# Mutational analysis of a minibinder against a Mutator family transposase

The target was a Mutator family transposase from Catellatospora, possibly a single domain of it. The site was a mostly helical surface with adjoining loops, met by two helices of an 85-residue minibinder.

Target sequence: MYVTADHALCLIDQAVATGGGTAHDAGSLRSAIREAFASNAPVEHIATRARTSIHDVLTVVNEMYAGRADH

Starting binder: MSEEEEEEEEEELEELEEELRFLRNALRNLKELKEFFDRYEKQGGPPGPGEDPEEIKIIKKMLSEIIRRLKKAIRKVERKIRRLR

A model of the two together, with the target as the first chain:
């Protein structure tokens, strides 16, 4: 499946726009971050769009490869 | 071998090759980010407002771990591709 980094960053924008203080909205943002990284968006751009730190983005990326990522 | 099984095997191979390309690009991207922080530290300062030297050390440590995991994942995908050949 081909998805551009610009498209994936728009998904982050949508998650931020709908986001608030609920756990559901936080989960949607994490999913959008994973999608953006999977589309090769630069980590710096992901952090800026998500209004979060590079550390937080890397935590999400690390989780992608920690669980069953070895398979 | 049926045509359905052959088509499924070819689709699986294409998916693995696409994943391999993604993993290699992700590895390059993260190595470049780590190199950026390495250069910033040589200049003797934090990257900017809201970041401190200890946070940069944590970031570099995480980058190293993710890079190691990516290299491992690449080897596993390469082995899967070899088995399908």
């Amino acid at each position: 499946m081909y998805v551009t980094a610009d498209h994936a960053l728009c998904l982050i924008d949508q998650a931020v726009a709908t986001g608030g203080g609920t756990a559901h909205d936080a989960g949607s943002l994490r999913s959008a971050i994973r999608e953006a990284f999977a589309s090769n968006a630069p980590v710096e751009h992901i952090a800026t769009r998500a209004r979060t730190s590079i550390h937080d983005v890397l935590t999400v990326v690390n989780e992608m490869y920690a669980g069953r990522a070895d398979h | 071998m049926s045509e359905e099984e052959e088509e499924e095997e070819e689709e699986e191979l294409e998916e693995l090759e696409e994943e391999l390309r993604f993993l290699r690009n992700a590895l390059r991207n993260l190595k470049e980010l780590k190199e950026f922080f390495d250069r910033y530290e040589k200049q003797g300062g934090p990257p900017g407002p809201g970041e401190d030297p200890e946070e940069i050390k944590i970031i570099k440590k995480m980058l190293s771990e993710i890079i190691r995991r990516l290299k491992k994942a690449i080897r596993k995908v390469e082995r899967k591709i070899r088995r399908l050949r």

All structures and binding effects were computed rather than measured. Each step was made from, and compared with, the best design so far, called the reference.

(1) Mutating arginine 69 to asparagine strengthened predicted binding, and the mutation was kept. On the second helix, the arginine had hydrogen-bonded to target Asn62 and rested against Tyr65 and Ala66. The asparagine only grazed these residues, so the contacts did not explain the gain.

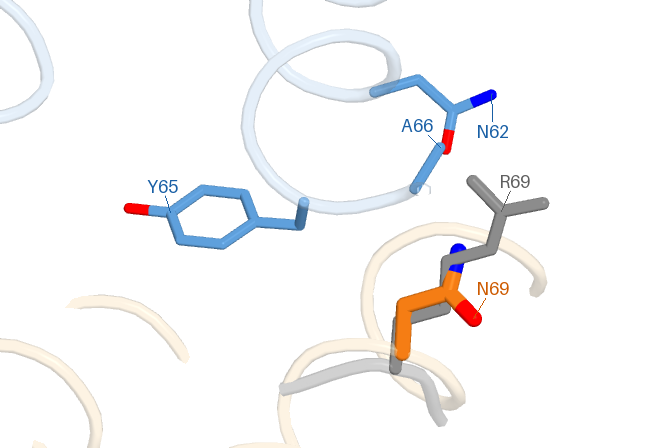
Arginine 69 (gray, old) to asparagine (orange, new), with target Asn62, Tyr65 and Ala66 (blue). These views use one predicted model apiece and draw its polar contacts as dashes; the text goes by what most predictions agree on, which may be fewer bonds.

(2) After glutamate 19 was changed to aspartate, the binder was predicted to bind far more readily, and it became the reference. This first-helix residue traded a salt bridge with target Arg68 for a hydrogen bond and packing with target Tyr2, which binder Glu18 and Phe22 now also met. The shorter acid probably suited an arrangement gathered around that tyrosine.

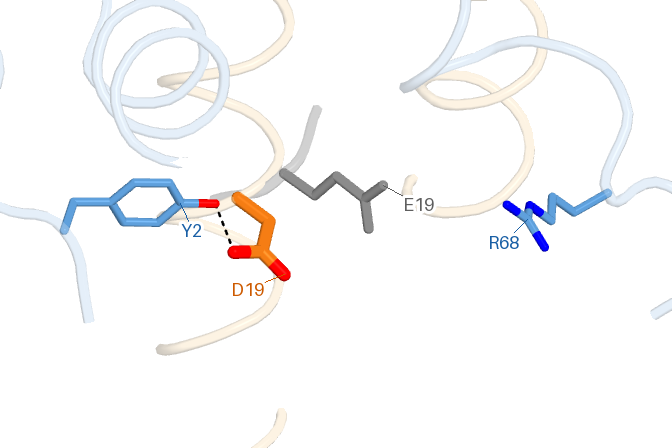
Glutamate 19 to aspartate, with target Tyr2 and Arg68.

(3) The variant combining aspartate 19 to tyrosine with isoleucine 66 to histidine was expected to bind far less avidly and was discarded. It could not be placed reliably on the target. Losing the aspartate's bond to target Tyr2 may have hurt, as may putting a polar ring where isoleucine had met target Leu58, Val61 and Asn62.

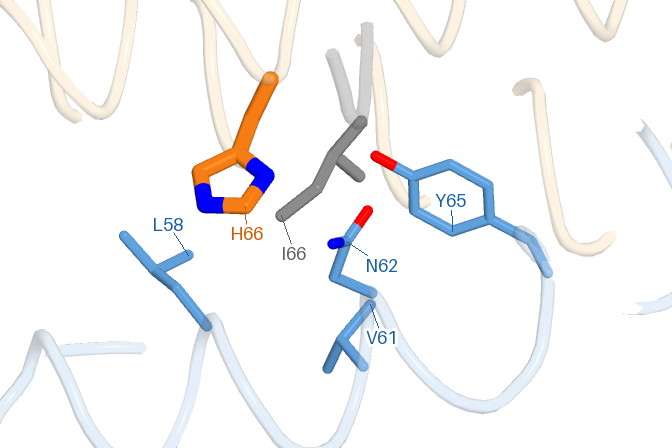
Isoleucine 66 to histidine, with target Leu58, Val61, Asn62 and Tyr65.

(4) With asparagine 69 to glutamine, the modelled complex seemed far more loosely bound, and the reference stood. In the reference, the asparagine lay against target Tyr65, whereas the variant had no dependable binding geometry. The extra methylene may have misplaced the amide, although the still longer arginine had been accommodated in the starting design.

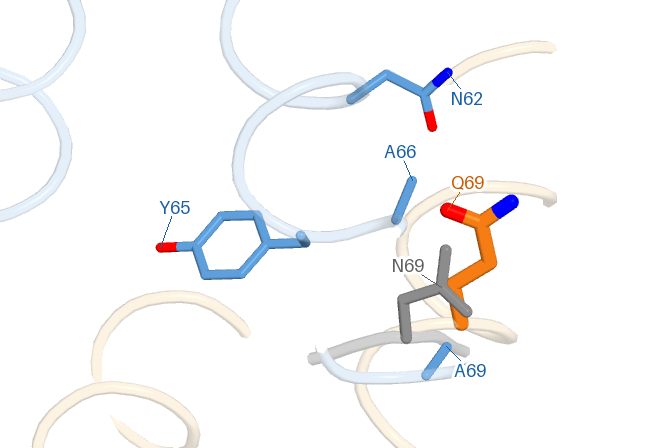
Asparagine 69 to glutamine, with target Asn62, Tyr65, Ala66 and Ala69.

(5) The consequence of glutamate 18 to aspartate plus asparagine 69 to histidine was greatly weakened predicted binding, and neither was kept. The original residues had contacted target Tyr2 and Tyr65, respectively. The variant's placement was uncertain, and the loss could not be assigned to either mutation.

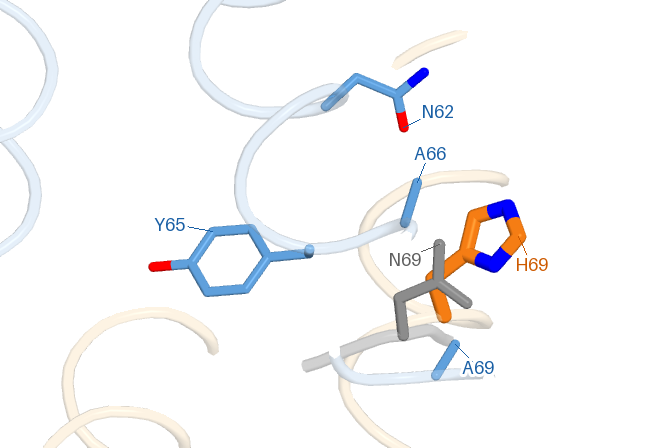
Asparagine 69 to histidine, with target Asn62, Tyr65, Ala66 and Ala69.

(6) Carrying glutamate 18 to phenylalanine and leucine 63 to glutamine, the binder was predicted to bind far less readily and was set aside. No trustworthy complex emerged. Glutamine may have spoiled the hydrophobic contact between binder Leu63 and target Leu58, or phenylalanine may have crowded target Tyr2.

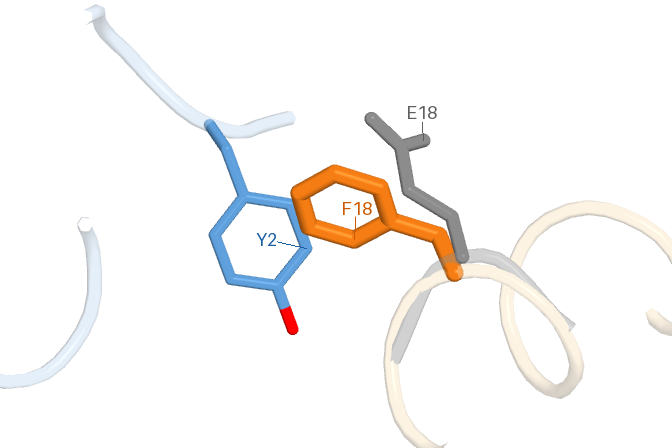
Glutamate 18 to phenylalanine beside target Tyr2, with the variant laid onto the earlier design's pose.

(7) The variant with glutamate 18 to leucine and leucine 33 to arginine was expected to bind less avidly and was dropped. Binder Arg33 kept the leucine's contact with target Val43, reached Pro42 and formed a salt bridge with Glu44. However, binder Leu18 left target Tyr2, binder Asp19 exchanged its bond to Tyr2 for a salt bridge with target Arg68, and binder Phe22 lost its backbone hydrogen bond to target Asn40. These losses apparently outweighed the new charge pairs.

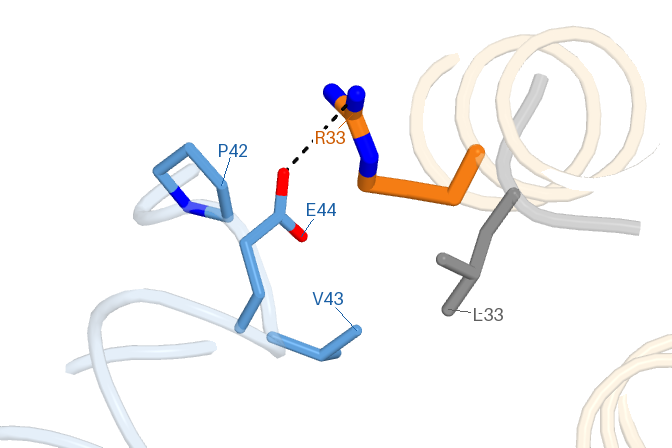
Leucine 33 to arginine, with target Pro42, Val43 and Glu44.

(8) With methionine 62 to isoleucine, the modelled complex seemed about as tightly bound, so methionine stayed. The branched side chain retained target Leu58 but gave up His55 and Thr59 for Asn62. New hydrogen bonds from binder Glu55 to target His55 and from binder Glu65 to target Asn62 may have evened the exchange.

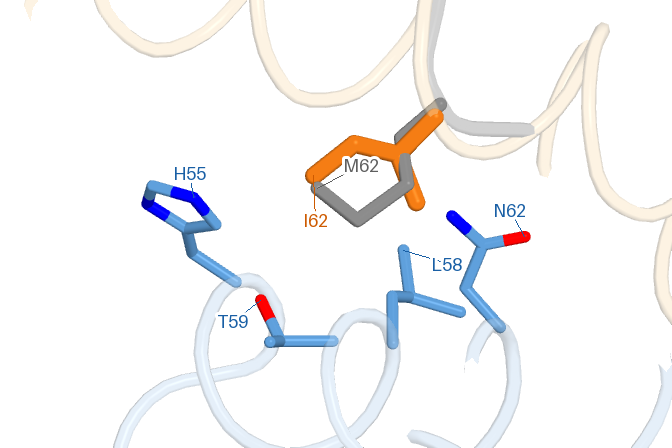
Methionine 62 to isoleucine, with target His55, Leu58, Thr59 and Asn62.

(9) Mutating isoleucine 59 to valine and isoleucine 66 to methionine greatly weakened predicted binding, and both were rejected. Locally, binder Val59 settled against target His55, and binder Met66 added target Tyr65 to the isoleucine's partners. On the first helix, however, Glu18 and Phe22 lost their packing with target Tyr2, and binder Asp19 again swapped its hydrogen bond there for target Arg68. The second-helix changes may thus have shifted the whole binder.

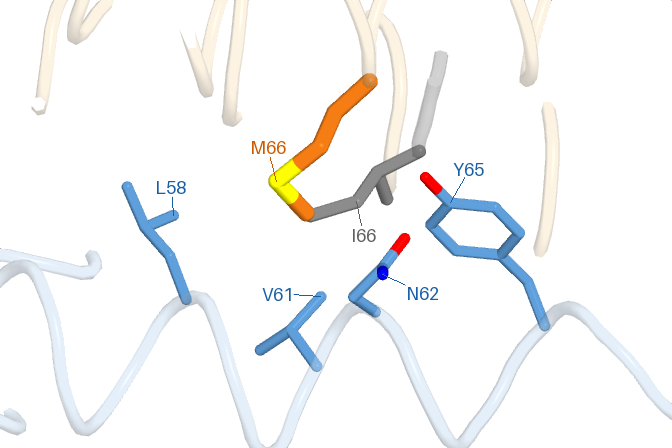
Isoleucine 66 to methionine, with target Leu58, Val61, Asn62 and Tyr65.

(10) Given asparagine 69 to glutamine and leucine 70 to valine, the binder was predicted to bind far less readily and was not pursued. Both original residues had leaned on target Tyr65, and the variant could not be positioned with confidence. Glutamine alone had caused a large loss in step 4, so this result said little about valine.

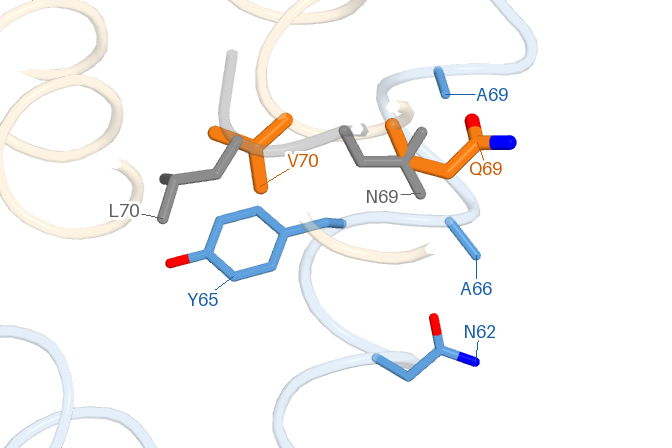
Asparagine 69 to glutamine and leucine 70 to valine, with target Asn62, Tyr65, Ala66 and Ala69.

(11) The variant with leucine 33 to asparagine and phenylalanine 37 to isoleucine was expected to bind far less avidly, leaving the reference unchanged. Binder Leu33 had covered target Val43, while binder Phe37 had only brushed target Ile54. Reduced hydrophobic packing on the first helix was a possible cause, but there was no reliable complex to confirm it.

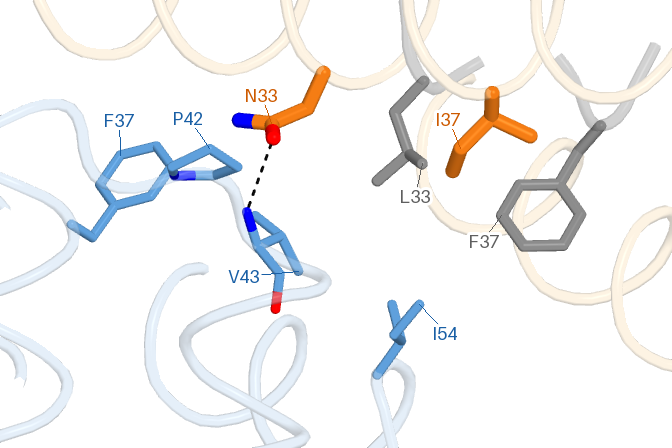
Binder leucine 33 to asparagine and phenylalanine 37 to isoleucine, with target Phe37, Pro42, Val43 and Ile54.

(12) With phenylalanine 22 to tyrosine and asparagine 29 to glutamine, the modelled complex seemed more tightly bound, and both were carried forward. Binder Tyr22 preserved the contacts with target Tyr2, Ser39 and Asn40. Whereas binder Asn29 had scarcely reached target Asn40, the longer glutamine hydrogen-bonded to the backbone of target Ala41 and Val43 and lay against Pro42. This suggested a benefit from the added reach, although neither mutation was tested alone.

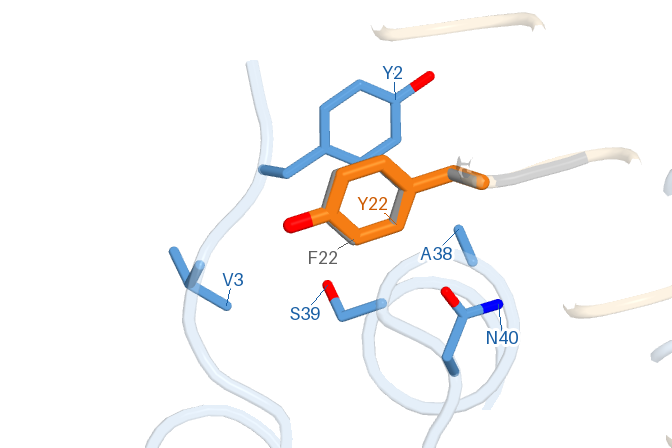
Phenylalanine 22 to tyrosine, with target Tyr2, Val3, Ala38, Ser39 and Asn40.

(13) The consequence of leucine 70 to valine plus alanine 73 to valine was strengthened predicted binding, giving a new reference. Binder Val70 still met target Tyr65, and binder Val73 reached target Arg68 and Ala69, where alanine had made no lasting contact. Binder Asp19 gained the salt bridge to target Arg68 while keeping its bond to Tyr2. Together, the valines probably improved the fit along the end of the target helix.

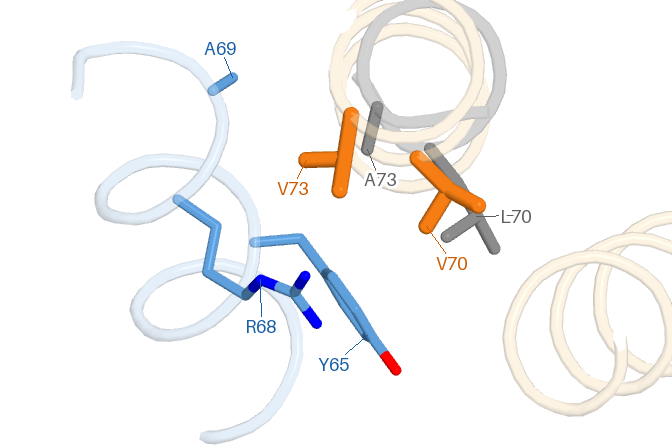
Leucine 70 to valine and alanine 73 to valine, with target Tyr65, Arg68 and Ala69.

(14) After leucine 33 was changed to valine, the binder was predicted to bind about as before, and leucine was retained. The shorter side chain lost steady contact with target Val43, suggesting that this contact contributed little in this design.

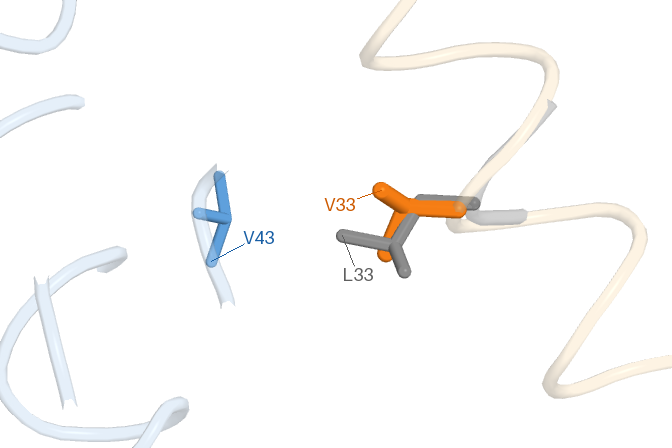
Leucine 33 to valine, with target Val43.

(15) The variant with glutamate 55 to phenylalanine and lysine 72 to isoleucine was expected to bind about as well as the reference and was not adopted. Binder Phe55 packed against target His55, which glutamate had only skimmed, and binder Ile72 met target Ala69 as lysine had. Extra hydrophobic surface at these margins seemed to offer no net benefit.

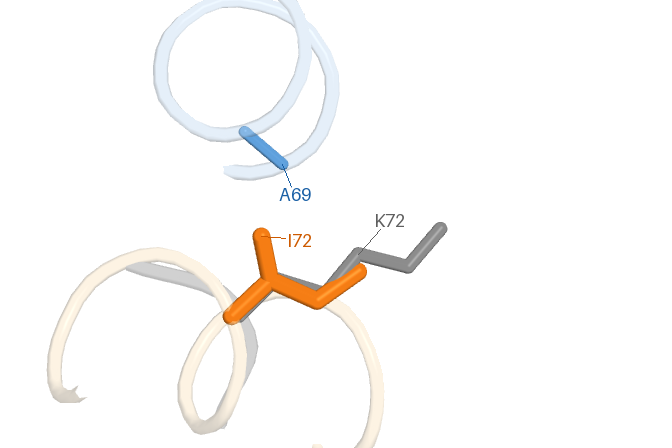
Lysine 72 to isoleucine, with target Ala69.

(16) With aspartate 19 to tryptophan and tyrosine 22 to isoleucine, the modelled complex seemed far more loosely bound, and the reference stood. Tryptophan replaced neither of the aspartate's interactions with target Tyr2 and Arg68, and isoleucine made only glancing contact with target Ala38 and Asn40. Binder Asn25 also lost its hydrogen bond to target Asn40. The pair apparently undid much of the first helix's hold on the target loops.

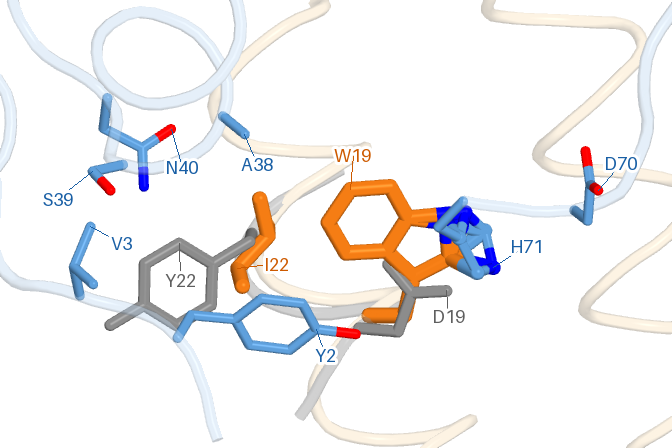
Aspartate 19 to tryptophan and tyrosine 22 to isoleucine, with target residues including Tyr2, Ala38, Ser39 and Asn40.

The best design came from step 13 and differed from the start by Asp19, Tyr22, Gln29, Asn69, Val70 and Val73. Its predicted binding was far better than that of the starting design, and its interface was modelled with confidence.

Final binder: MSEEEEEEEEEELEELEEDLRYLRNALRQLKELKEFFDRYEKQGGPPGPGEDPEEIKIIKKMLSEIIRNVKKVIRKVERKIRRLR

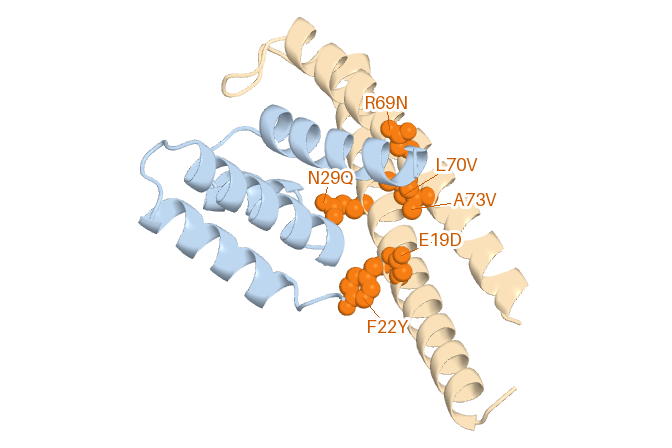
The final complex, with the target pale blue, the binder pale orange and the side chains that differ from the start as orange spheres.

On the binder's first helix, the predictions favored a short acid at position 19, bonded to target Tyr2 and ideally also to Arg68. They also favored an aromatic ring at 22 against target Tyr2, Ser39 and Asn40, together with an amide at 29 long enough to reach the target backbone. On the second helix, they favored hydrophobic residues at 62, 63 and 66 around target Leu58, asparagine at 69, and paired valines at 70 and 73 along target Tyr65, Arg68 and Ala69.

Valine at binder position 33, isoleucine at 62 and the hydrophobic pair at 55 and 72 were tolerated without predicted gain. The predictions disfavored glutamine at 69 and, though only in paired mutations, bulky aromatics at 19 and polar replacements at 33, 63 or 66. Variants that gained contacts elsewhere while loosening their hold on target Tyr2 were predicted to bind more weakly.